# Mutating a minibinder against a GFA family protein

The target is a GFA family protein from Alphaproteobacteria.

Target sequence: MVAPFQGGCRCGAIRYEVSAEPMATMNCHCRDCQYASGTGFSTVAVVPAAAFKLTKGEPRRFTVKGDSGQDITRCFCEVCGTPLFSEPPGGQIMVVKAGSLDDPSWLKIGGALYTKSAQPWAHIDPNGLKFERMPPGAPGVQ

Starting binder: QHKMTIKDEDLELLKESDVSPRQGLGILFFGFFVNGADDKPILEFDDGTVVSDDELTMEGLMKISKEAASGDTLEEAVEKLKNNSIEKYINQ

All structures and binding outcomes here are computed, and none has been tested by experiment.

## Trial 1

L13F, in helix 1, together with N35Y, in a loop, is predicted to weaken binding. In the starting design, our template, L13 rests against target F131, while N35 only grazes target Q70, P89, A138 and P139. With both aromatic rings added, the binder cannot be placed reliably, so there are no new contacts to read and neither mutation can be singled out.

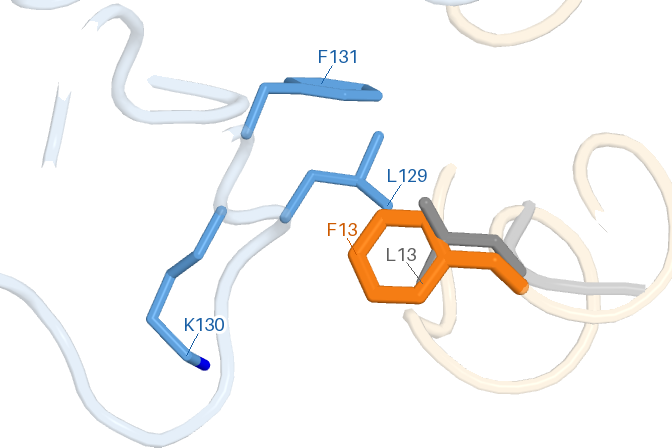
L13F near target L129, K130 and F131, with the variant laid onto the template's pose, the old side chain gray, the new one orange and target residues blue. In every panel, a dashed line is a polar contact in that particular model; a bond that most other predictions lack is treated as absent in the text.

## Trial 2

R22E, in helix 2, leaves predicted binding about the same. R22 packs against target E21 and forms a salt bridge with it, whereas the glutamate finds no lasting partner. Since even reversing the charge is tolerated, that ion pair probably contributes little. The template keeps R22.

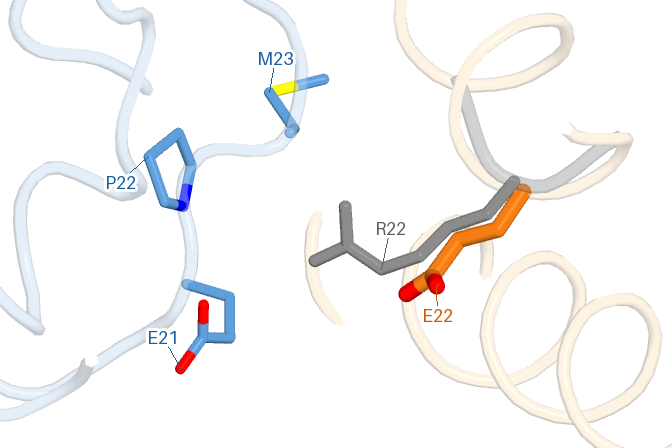
R22E beside target E21, P22 and M23.

## Trial 3

V34A, in helix 2, is predicted to strengthen binding. The valine packs against target P88 and M134; alanine only brushes these and nearby P89 and I93. Further along the helix, binder Q23 gains contact with target A24. Alanine suits a helix better than β-branched valine, and its smaller size may let this one settle more comfortably. This variant becomes the template.

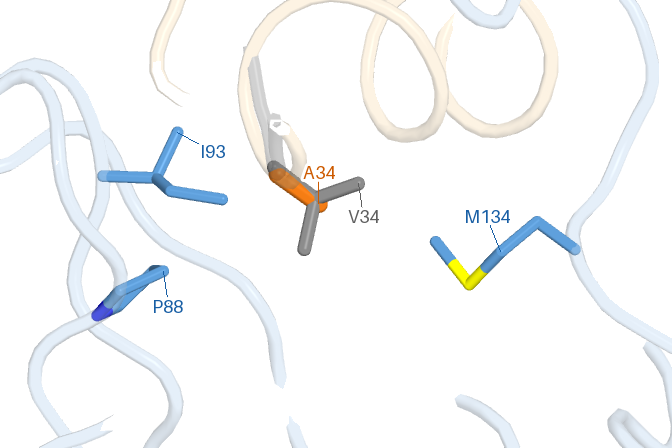
V34A among target P88, I93 and M134.

## Trial 4

Combining L13K in helix 1 with S65Y in helix 3 gives what is expected to be a stronger binder. Position 13 trades its packing on target F131 for a hydrogen bond to the backbone of target K130. Y65 reaches target M23, where serine had no stable contact.

Binder I27, F33 and M62 pick up target G110, M23 and Q92, respectively, while binder F30 loses target P135 and binder M58 loses target M23. Lysine's long, polar-tipped chain and a ring against methionine could each help, but their effects cannot be separated. Both are carried forward.

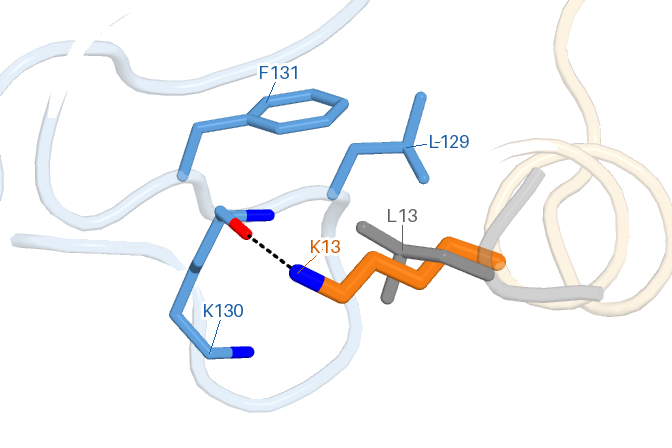
L13K alongside target L129, K130 and F131.

## Trial 5

L28I in helix 2, paired with Y65Q in helix 3, is predicted to weaken binding sharply. Position 28 stays marginal, its light touch moving from target P135 to P136. Q65 still packs on target M23 and adds a hydrogen bond to its backbone. Binder F33 loses target M23 as binder M58 regains it, and binder M62 moves from target Q92 to P48.

A new hydrogen bond evidently does not guarantee a gain. The cost could come from β-branching in helix 2, the loss of the ring, or both. The template stands.

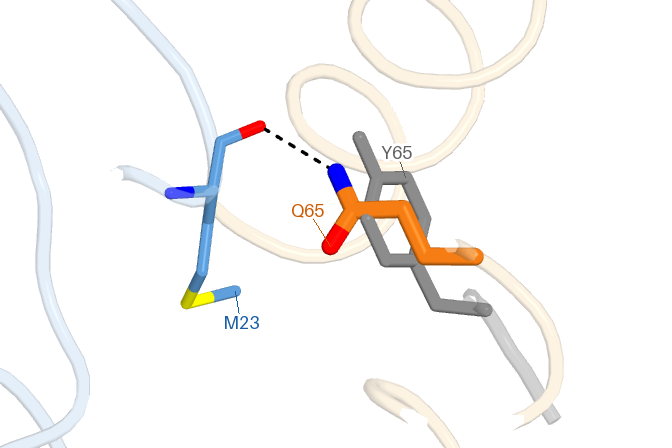
Y65Q at target M23, with the old binder laid onto the new pose.

## Trial 6

The A34P variant is expected to be a much weaker binder and is dropped. Alanine's light contacts with target P88, P89 and I93 disappear, and the pose shifts. Binder F32 picks up target F131, but binder F30 comes away from target M26, L113 and M134. Proline lacks the amide hydrogen needed for helical hydrogen bonding, so it may distort helix 2 and pull F30 from its hydrophobic seat.

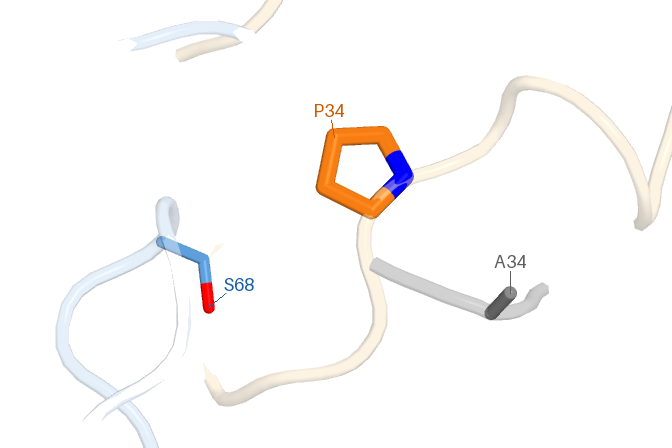
A34P with target S68, the old binder laid onto the new pose.

## Trial 7

A large loss of predicted binding follows V19E, in the loop between helices 1 and 2. Valine packs against target G110 and L129, and the glutamate variant has no dependable pose. A glycine and a leucine offer little to compensate a carboxylate stripped of water, which likely explains the result. V19 stays.

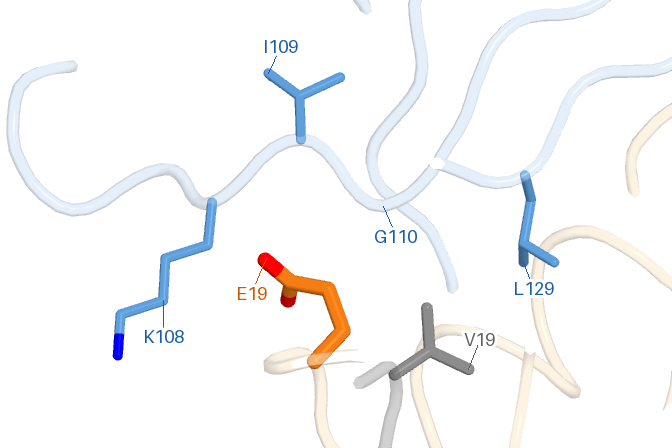
V19E near target K108, I109, G110 and L129.

## Trial 8

M58S, in helix 3, is predicted to weaken binding. Methionine packs on target Q92; serine keeps that contact and also meets target A49 and A50. Elsewhere, target L129 loses binder V19 and gains binder K13. Despite its new neighbors, serine offers little nonpolar surface, and the longer methionine may be better at holding the binder in register. The template is unchanged.

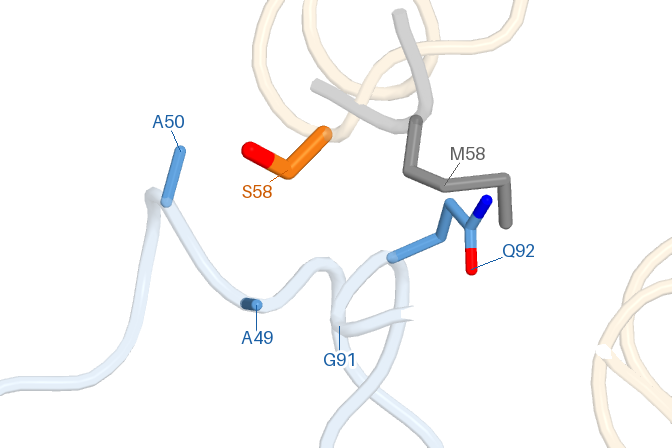
M58S with target A49, A50, G91 and Q92, the old binder laid onto the new pose.

## Trial 9

With D10Q in helix 1, the design is expected to be a far weaker binder. Both side chains pack on target F131, but the pose moves. Binder K13 replaces V19 against target L129, and binder Q23 loses its packing on target A24 and its hydrogen bond to the backbone of target T25. The longer glutamine may nudge helix 1 out of position, although the local contact does not show why. It is not kept.

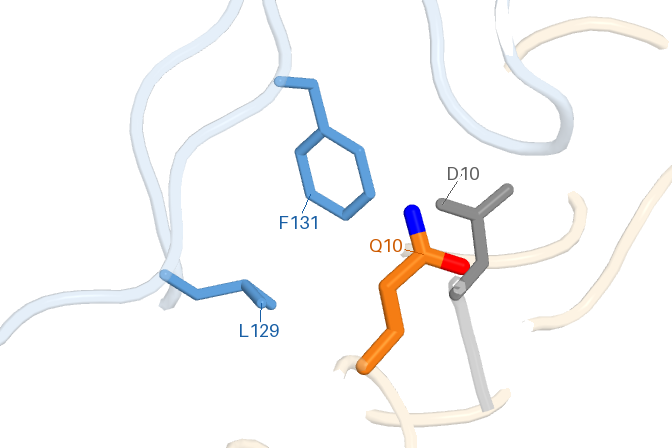
D10Q next to target L129 and F131.

## Trial 10

G31A, in helix 2, is predicted to weaken binding greatly. Glycine lies lightly against target G137, A138 and P139, while the added methyl packs on target P135. Binder Q23, F33 and M62 lose target A24, M23 and Q92, respectively. These distant losses suggest a change in how the binder sits, but the contacts do not explain how one methyl would cause it. The template keeps glycine.

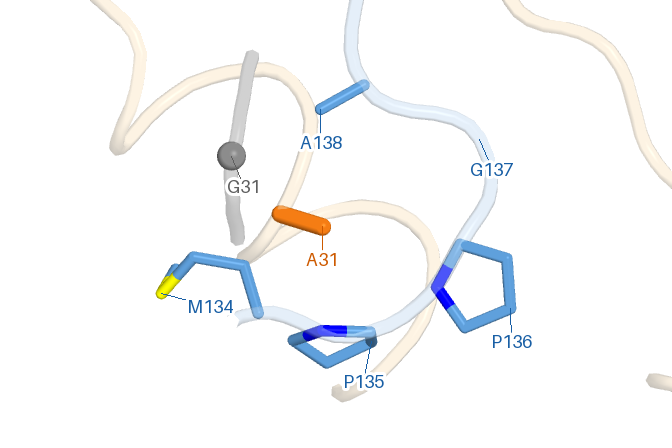
G31A beside the target stretch from M134 to A138.

## Trial 11

L28E in helix 2 and Y65V in helix 3 together give what is expected to be a much weaker binder. E28 packs on target F131, where leucine only skimmed target P135. V65 no longer holds target M23. Binder Q23 gains packing on target T25, and binder F33 loses target Q92. A charge against an aromatic ring and a side chain too short to reach the methionine are both plausible causes. Neither mutation is retained.

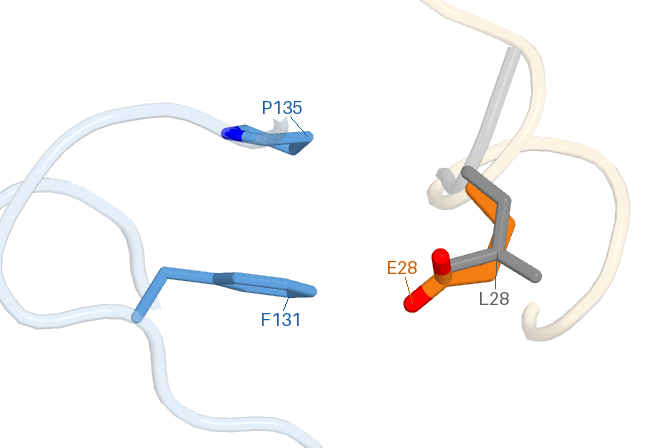
L28E near target F131 and P135.

## Trial 12

G31R makes no appreciable difference to predicted binding. Like alanine at this helix 2 position, arginine packs on target P135 in place of glycine's faint contacts, and binder K13 also gains target L129. The losses seen with alanine do not recur. Simple lack of room therefore cannot account for G31A, and the contacts leave the difference between the two unexplained. G31 remains in the template.

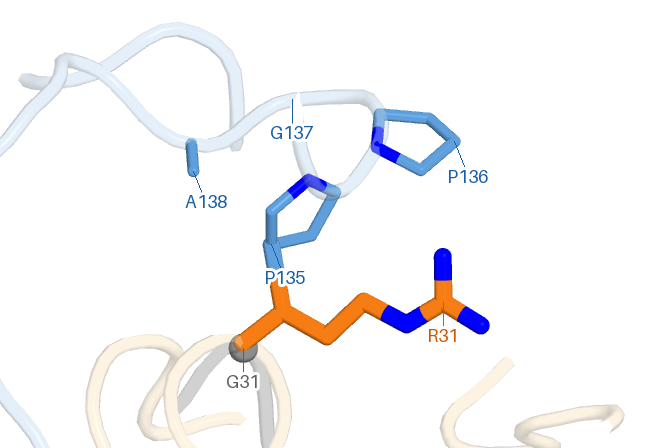
G31R beside target P135, P136, G137 and A138.

## Trial 13

Q23W in helix 2, with M62L in helix 3, is predicted to weaken binding severely. In the template, Q23 packs on target A24 and hydrogen-bonds to the backbone of target T25 and G110, while M62 lies against target M23 and Q92. The variant yields no trustworthy pose. Tryptophan may be too bulky so close to the target backbone, but branched leucine could also fit less well than flexible methionine. Both are discarded.

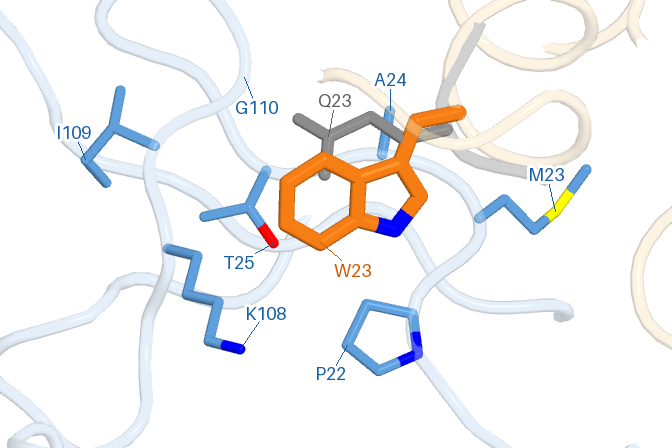
Q23W near target P22 to T25 and K108 to G110.

## Trial 14

The helix 2 pair Q23H and L28I is expected to make a far weaker binder. Histidine loses glutamine's backbone hydrogen bonds and only grazes target M23, A24 and K108. I28 lightly touches target F131 and P135, little changed from leucine. A rigid ring may fit poorly at position 23, but L28I also appears in trial 5 and is never tested alone, so the cause stays open. The template holds.

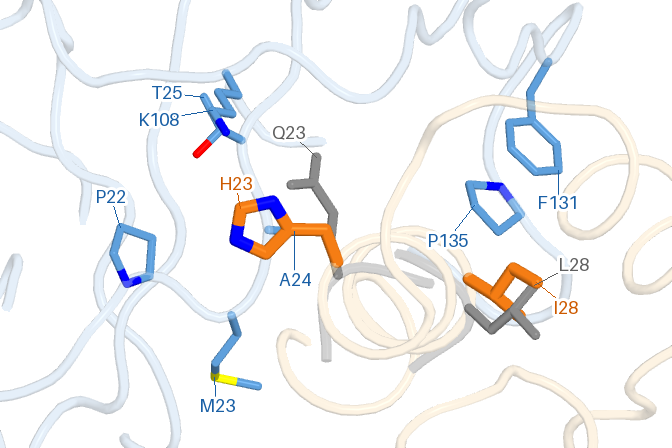
Q23H and L28I with target P22 to T25, K108, F131 and P135.

## Trial 15

D10S in helix 1, combined with Y65L in helix 3, is predicted to strengthen binding. Each keeps its target partner: S10 packs on F131 and L65 on M23. Binder K7 and E9 now reach target P136, and binder K13 adds target F131. Meanwhile binder R22 loses its salt bridge to target E21, and binder Q23 gives up target A24 and the hydrogen bond to target T25.

A small, neutral serine may let helix 1 approach more closely, and leucine is a natural hydrophobic partner for methionine. Either could be responsible, and both enter the template.

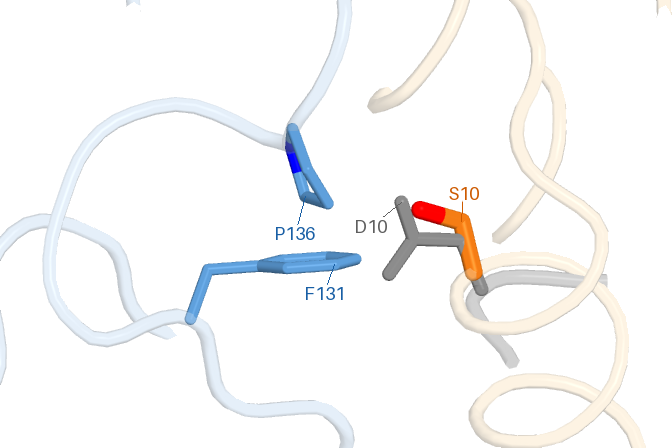
D10S beside target F131 and P136.

## Trial 16

Predicted binding is essentially unchanged by Q23N, in helix 2. In the current template, glutamine hydrogen-bonds to the backbone of target K108 and packs on target G110; the shorter asparagine only brushes both. Binder D18 and I27 gain target N127 and L129, respectively. Either that hydrogen bond is worth little or the new packing offsets its loss. Q23 is kept.

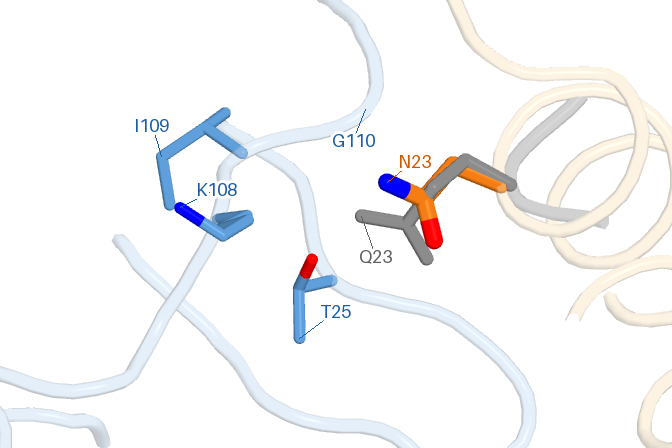
Q23N near target T25, K108, I109 and G110.

## The resulting design

The best design is the one from trial 15, carrying D10S, L13K, V34A and S65L relative to the start. It is expected to be a much stronger binder than the starting design, and its interface is modelled with confidence.

Final binder: QHKMTIKDESLEKLKESDVSPRQGLGILFFGFFANGADDKPILEFDDGTVVSDDELTMEGLMKILKEAASGDTLEEAVEKLKNNSIEKYINQ

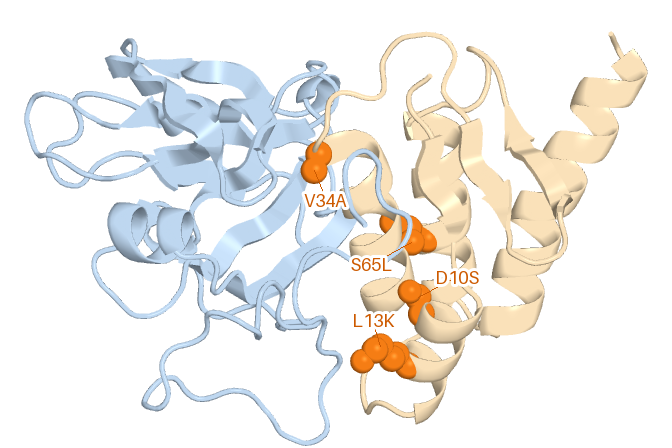
The whole final complex, with the target pale blue, the binder pale orange and the side chains that differ from the start as orange spheres.

## What the predictions favor

The predictions favor a hydrophobic face on binder helix 2. F30 sits among target M26, V46, I93, L113 and M134, flanked by I27 on target M26, G110 and G111, and F33 on target M23, Q92 and I93. These binder residues are never mutated, so their importance is inferred from contacts. At binder position 34, alanine does better than valine, and proline should be avoided. Position 31 accepts glycine or arginine but not alanine.

Target M23 and P48 appear to want long nonpolar side chains from helix 3. Binder M58 and M62 cover both, and L65 adds to the packing on M23. Serine at 58 is disfavored; glutamine and valine at 65 fare badly, though only alongside changes at 28.

Around target L129 to F131, the favored binder has a nonpolar residue at 19, rather than glutamate, and a short one at 10, rather than glutamine. Lysine at 13 supplies both packing and a backbone hydrogen bond, although it and S10 each improve the prediction only as part of a pair. Binder position 23 takes glutamine or asparagine, while rings there, tried only in pairs, call for caution. The salt bridge from binder R22 to target E21 appears dispensable.